Researcher: A tryptophan on a strand marks the site on our target, the HTH LytTR-type domain of the sensory transduction protein LytT from Bacillus anthracis.

The target sequence is LALPIEESIVLVNIEDIVYVGLVDGKVTVKTVRETYVTHDTLVILEKKLPQASFMRVHRSFIANINHITEIQPWFNSTYNLIMKEGSKVPVSRTYAKELKKLLRI

The starting antibody Fv is VH: QVQLVQSGAEVKKPGASVKVSCKGSGYTFTSSWIHWVRQAPGQRLEWIGEIYPRSGYVYYNQKFKGRVTLTVDISASTAYMELSSLRSEDTAVYYCARLVLIDGTGSVIAVWGQGTLVTVSS VL: DVVMTQSPLSLPVTPGEPASISCRSSQSPLDDDDYSSLNWYLQKPGQSPQLLIYGISNRASGVPDRFSGSGSGTDFTLKISRVEAEDVGVYYCMQSTPTSATFGQGTKVEIK

Modeller: Every structure and outcome here comes from prediction, and none from a binding measurement. Numbering is sequential along each chain. Antibody residues are marked heavy or light; unmarked ones, like that tryptophan, W74, are the target's.

Researcher: What does light T to Y at position 99 do?

Modeller: It gives a better predicted binder, which becomes the incumbent. Threonine only grazes K88, whereas tyrosine hydrogen-bonds to its backbone and lies against K88 and P90. The longer side chain probably bridges a gap.

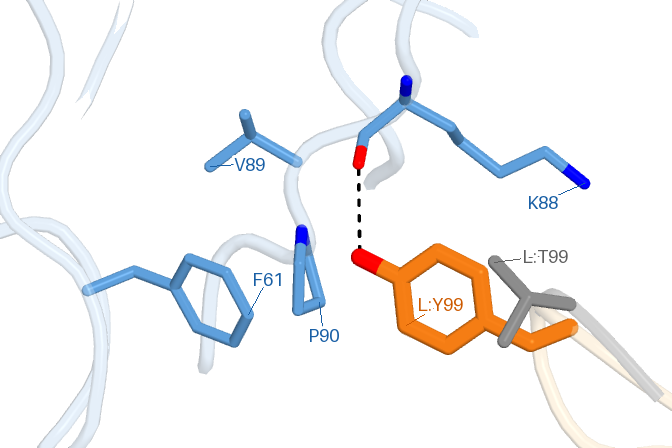
Light T to Y at position 99, old side chain gray and new orange, with target K88, V89 and P90 in blue. In every panel, a dashed line is a polar contact in that particular model; the text counts only contacts that most of the models share.

Researcher: And light S to V at position 37 with light T to S at position 97?

Modeller: Predicted affinity is about level, so the incumbent stays. Valine adds W74 to serine's contact with F75, and light position 97 remains peripheral. Light D33 loses H58 and R59, perhaps cancelling the gain.

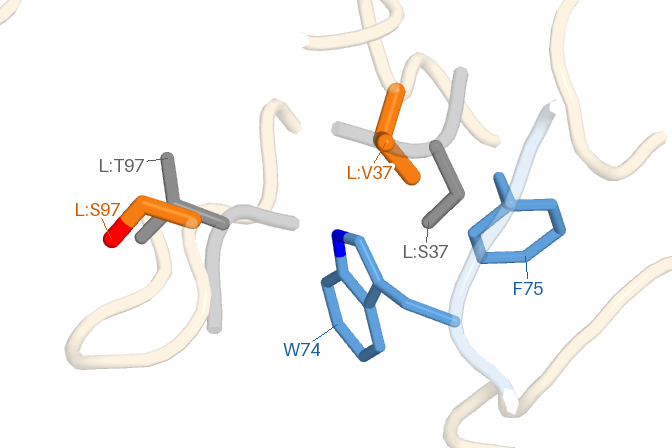
Light S to V at position 37 and T to S at position 97, beside W74 and F75.

Researcher: Heavy S to T at position 107?

Modeller: Predicted affinity falls steeply. Serine hydrogen-bonds to the P73 backbone and rests on W74; threonine merely brushes S77, with the antibody docked differently. There may be no room for the extra methyl.

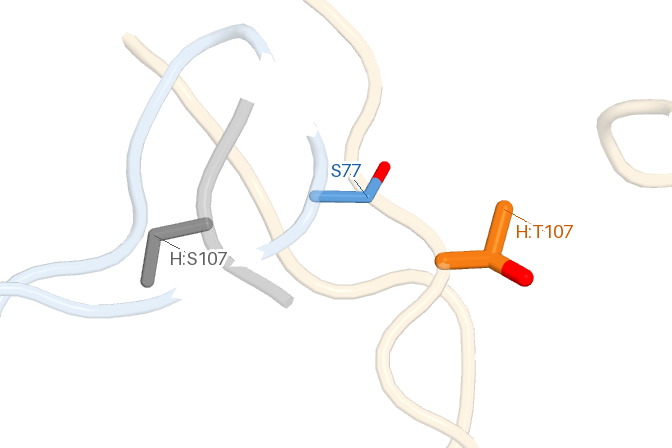
Heavy S to T at position 107 near S77, with the old binder overlaid on the new pose.

Researcher: Light P to L at position 98?

Modeller: This candidate is far inferior by the score. Proline sits against W74 and N80, its backbone hydrogen-bonded to K88. Leucine yields no reliable placement, suggesting that the rigid ring shapes the loop.

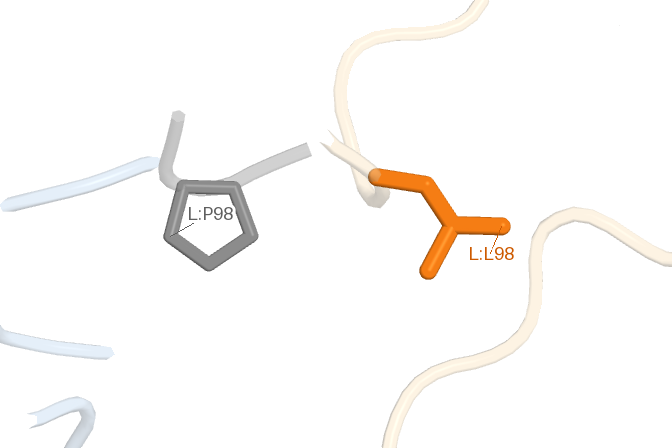
Light P to L at position 98, with the binders overlaid.

Researcher: What about heavy Y to N at position 52, heavy Y to R at position 57 and light G to L at position 55?

Modeller: That is a poorer predicted binder. Asparagine keeps the hydrogen bond to E70 but loses Q72 and I82. Arginine leaves the E85 to S87 stretch for I82, and leucine reaches N76 and R93 as the pose shifts. Losing two flat rings may be the cost, though no change is isolated.

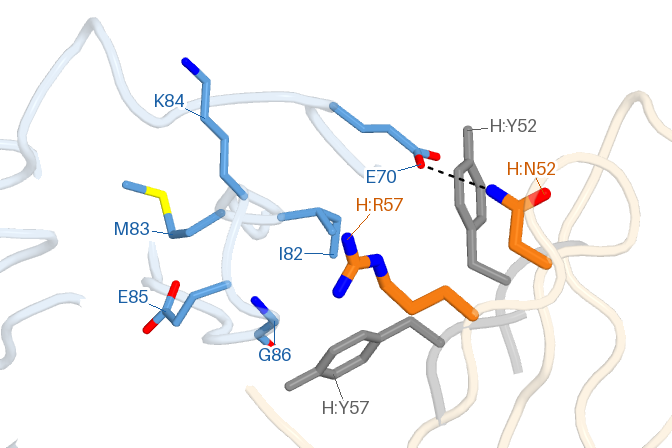
Heavy Y to N at position 52 and Y to R at position 57, overlaid near E70, I82 and E85.

Researcher: Heavy W to I at position 33 with heavy S to F at position 107?

Modeller: The pair is predicted to be very damaging. Tryptophan hydrogen-bonds to Q72 and serine to the P73 backbone. Neither new side chain can do that, and no dependable complex emerges.

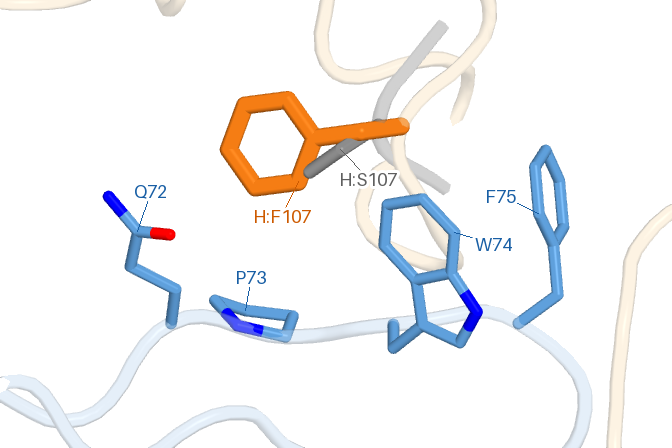
Heavy S to F at position 107, with Q72 through F75.

Researcher: Light S to Y at position 37?

Modeller: It is predicted to be tolerated, without displacing the incumbent. The ring covers W74 as well as F75. Light D32 gains a salt bridge to R59 while light D33 and D34 lose hydrogen bonds to H58, apparently an even trade.

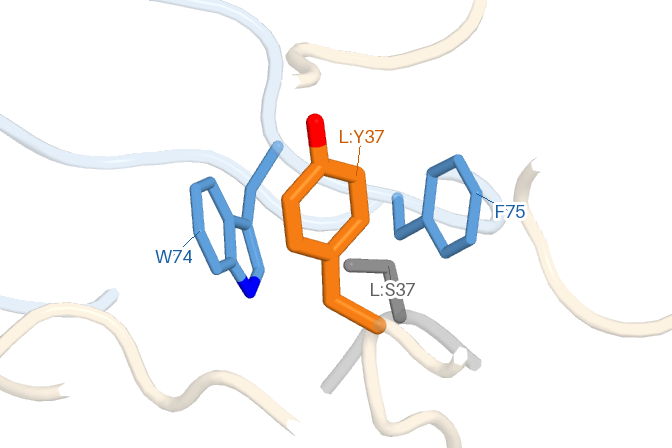
Light S to Y at position 37, beside W74 and F75.

Researcher: Heavy G to P at position 106?

Modeller: It roughly ties by the score and is not kept. Proline lies along P73, W74 and F75, where glycine makes little contact. Heavy S107 loses its hold on P73 and W74, which may offset that.

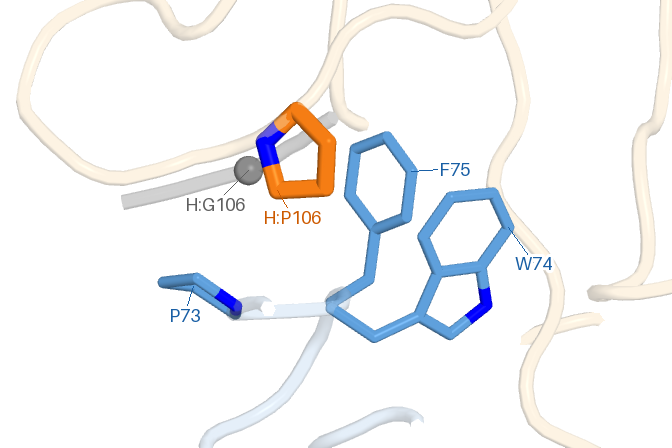
Heavy G to P at position 106, with P73, W74 and F75.

Researcher: Heavy W to Y at position 33?

Modeller: Predicted affinity falls. Tyrosine retains the Q72 hydrogen bond and K88 contact but misses I82, and heavy Y59 loses its bond to the K88 backbone. The broader indole seems to span this patch better.

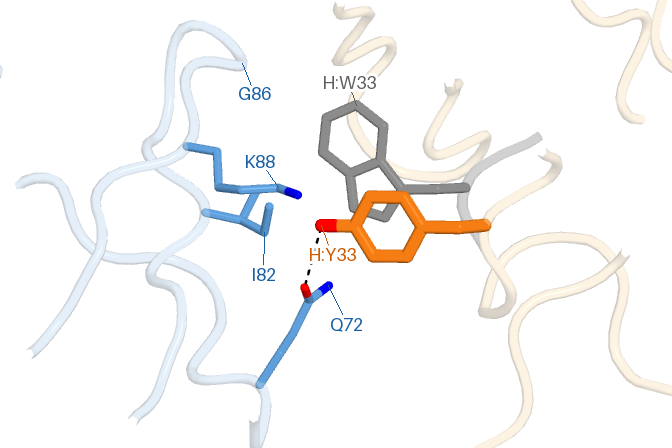
Heavy W to Y at position 33, with Q72, I82 and K88.

Researcher: How about heavy W to V at position 33, light G to L at position 55 and light P to E at position 98?

Modeller: The candidate is inferior by the score. In a shifted pose, valine touches Q72 without a hydrogen bond, leucine meets N76 and R93, and glutamate exchanges proline's contacts for P90. Either lost ring could be responsible.

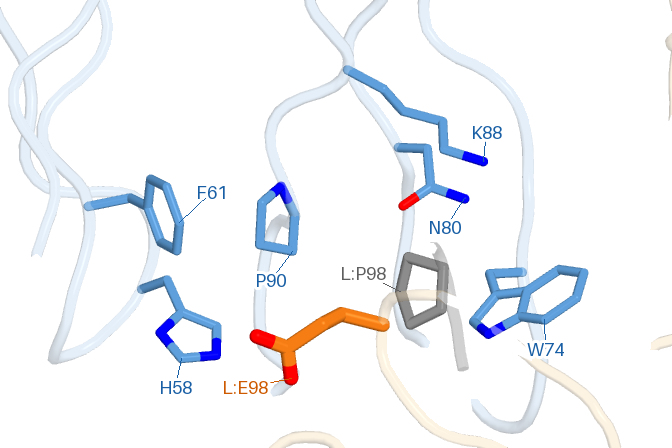
Light P to E at position 98, with W74, N80, K88 and P90.

Researcher: Heavy G to V at position 106?

Modeller: Predicted affinity rises, making this the incumbent. Like glycine, valine only skims W74 and F75 here, so direct contact doesn't explain it. Heavy L99 now meets W74, and heavy S107 gains a backbone-to-backbone hydrogen bond with it. Valine may steady the loop in a shape that proline does not allow.

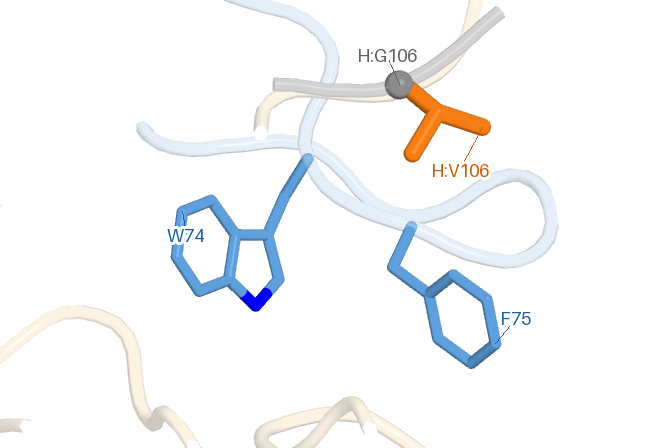
Heavy G to V at position 106, beside W74 and F75.

Researcher: In the light chain, S to L at position 37, T to L at position 97 and P to L at position 98?

Modeller: That is a much poorer predicted binder. The old residues meet W74, F75, N80 and K88, but the new placement is too uncertain to read. Replacing the proline with leucine is very damaging alone and could suffice.

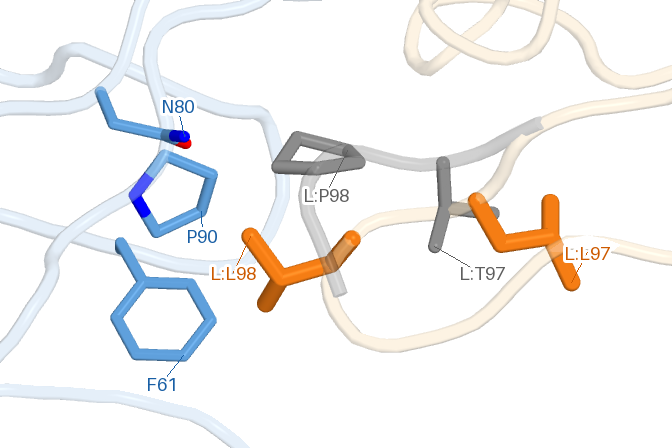
Light T to L at position 97 and P to L at position 98, overlaid near F61, N80 and P90.

Researcher: Again in the light chain, Y to G at position 35, S to L at position 36 and Y to T at position 99?

Modeller: Together they are predicted to be damaging. Glycine gives up contact with H58 and P90 and a backbone hydrogen bond to W74, while leucine stays marginal. Threonine surrenders P90 and the K88 hydrogen bond, undoing the earlier gain and probably explaining part of the drop.

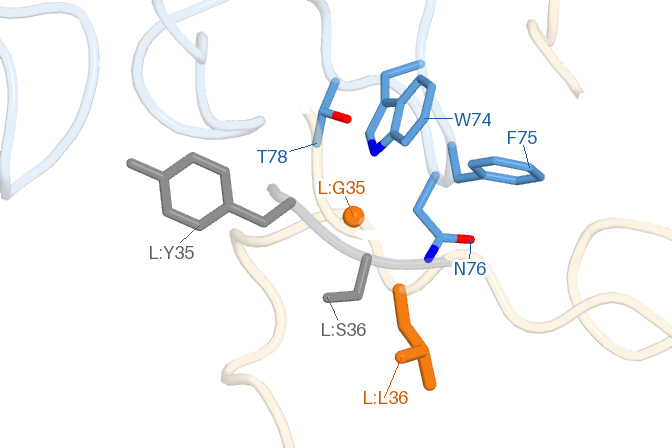
Light Y to G at position 35 and S to L at position 36, overlaid near W74, F75 and N76.

Researcher: Heavy L to I at position 101, light Y to L at position 35 and light A to F at position 60?

Modeller: This is slightly superior by the score, and all three carry forward. Isoleucine keeps the P73 contact. Leucine preserves the backbone bond to W74 while trading H58 and P90 for T78, and light position 60 has no consistent contact either way. Light D34 regains a salt bridge to R59, but no single change can take the credit.

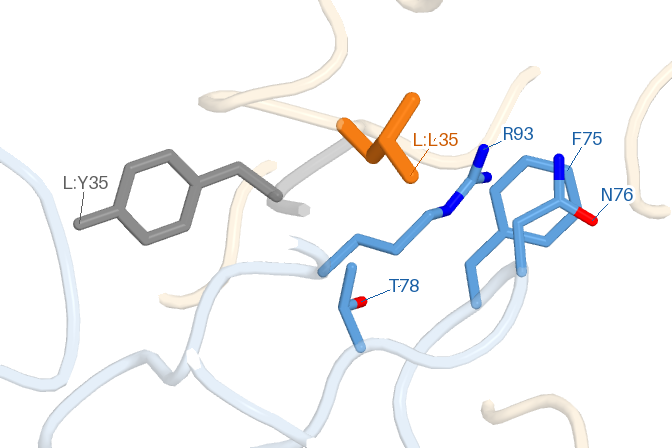
Light Y to L at position 35, overlaid near F75, N76 and T78.

Researcher: Light P to Y at position 98?

Modeller: Predicted affinity falls sharply. Tyrosine holds none of proline's contacts with W74, N80 and K88, and the antibody shifts. A bulky aromatic ring apparently cannot stand in for a compact one that constrains the backbone.

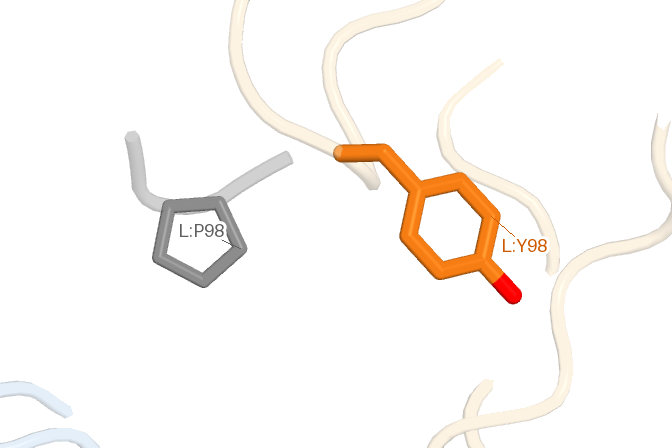
Light P to Y at position 98, with the binders overlaid.

Researcher: Heavy S to T at position 55 with light T to S at position 97?

Modeller: The pair is predicted to be advantageous and joins the incumbent. Threonine settles against G86, which serine hardly reaches, while light position 97 still only grazes W74. Light I56 also picks up F75. The added methyl plausibly helps, though its effect isn't isolated.

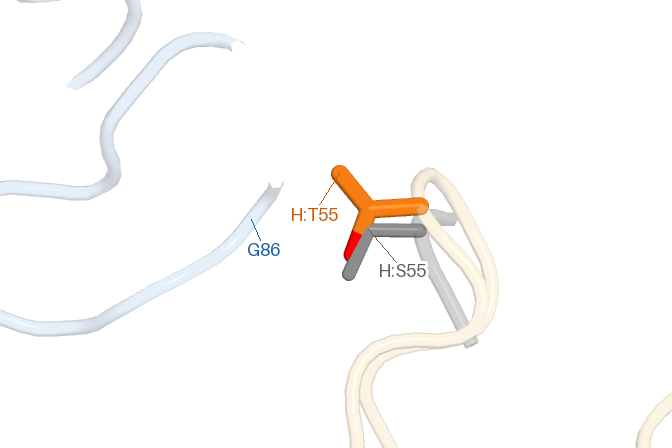
Heavy S to T at position 55, beside G86.

Researcher: Light D to E at position 32 and light D to L at position 33?

Modeller: Predicted affinity hardly moves, and the incumbent stands. Glutamate drops the R93 salt bridge, and leucine loses hydrogen bonds to H58 and S92. Light D34 takes over R93, so these neighbouring acids may cover for one another.

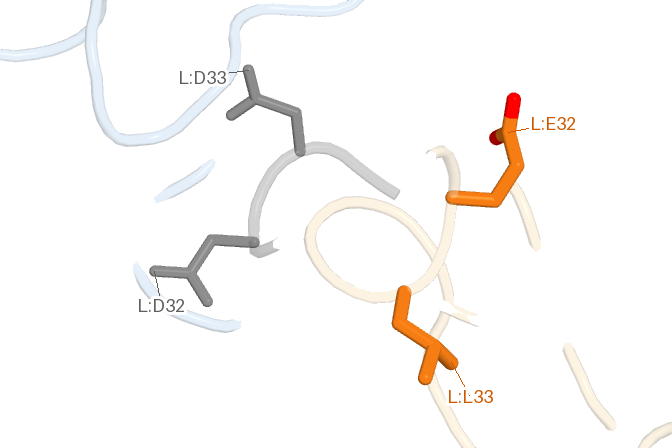
Light D to E at position 32 and D to L at position 33, with the binders overlaid.

Researcher: Heavy Y to V at position 59, heavy G to W at position 104 and light S to Y at position 37?

Modeller: The result is a far poorer predicted binder. Valine loses the hydrogen bond and close fit to K88, tryptophan presses on P73, and the new tyrosine engages N76 instead of F75. That tyrosine is tolerated alone in an earlier incumbent, which casts suspicion on the heavy changes.

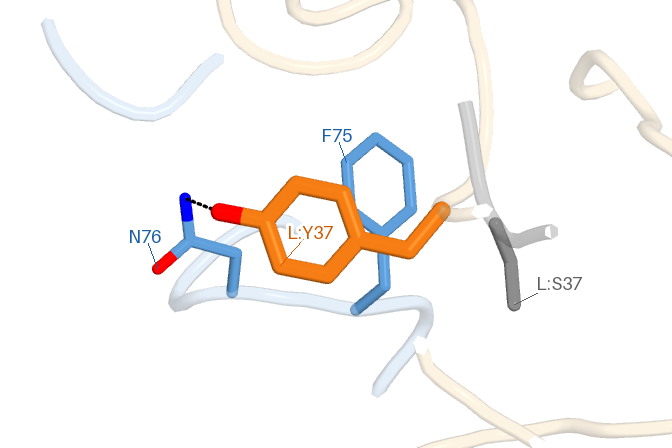
Light S to Y at position 37, overlaid near F75 and N76.

Researcher: Heavy W to L at position 33, heavy Y to Q at position 57 and light S to M at position 37?

Modeller: This candidate is far inferior by the score. No trustworthy pose remains to interpret, but removing the rings that cover I82 and E85 through K88 is a likely cause.

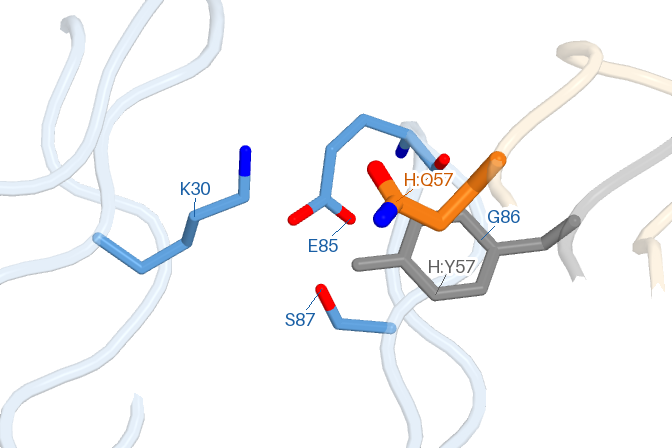
Heavy Y to Q at position 57, with E85, G86 and S87.

Researcher: Which design is best overall?

Modeller: The incumbent, a far better predicted binder than the start, with a confidently modelled interface. It carries heavy T55, I101 and V106, and light L35, F60, S97 and Y99.

Its sequence is VH: QVQLVQSGAEVKKPGASVKVSCKGSGYTFTSSWIHWVRQAPGQRLEWIGEIYPRTGYVYYNQKFKGRVTLTVDISASTAYMELSSLRSEDTAVYYCARLVIIDGTVSVIAVWGQGTLVTVSS VL: DVVMTQSPLSLPVTPGEPASISCRSSQSPLDDDDLSSLNWYLQKPGQSPQLLIYGISNRFSGVPDRFSGSGSGTDFTLKISRVEAEDVGVYYCMQSSPYSATFGQGTKVEIK

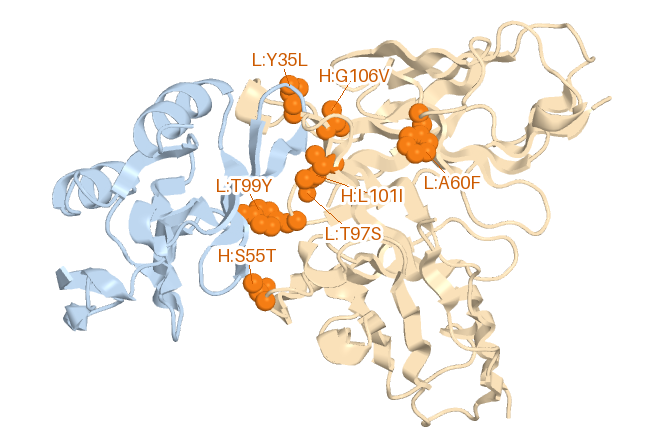
The final complex, target pale blue and binder pale orange, with side chains that differ from the start as orange spheres.

Researcher: What does this target want from a binder?

Modeller: The predictions favor aromatic side chains that also hydrogen-bond: heavy W33 and Y52 at Q72, and heavy Y59 and light Y99 at the K88 backbone. Heavy Y57 covers E85 to S87. Charges are matched, with heavy E50 at K88, heavy R54 at E70, and an adaptable run of light aspartates facing R59 and R93.

Around W74, they favor a compact proline at light 98, a small hydroxyl at heavy 107 and valine at heavy 106, while light 37 can accept more bulk without benefit. They argue against shrinking heavy W33, enlarging heavy S107 or replacing light P98.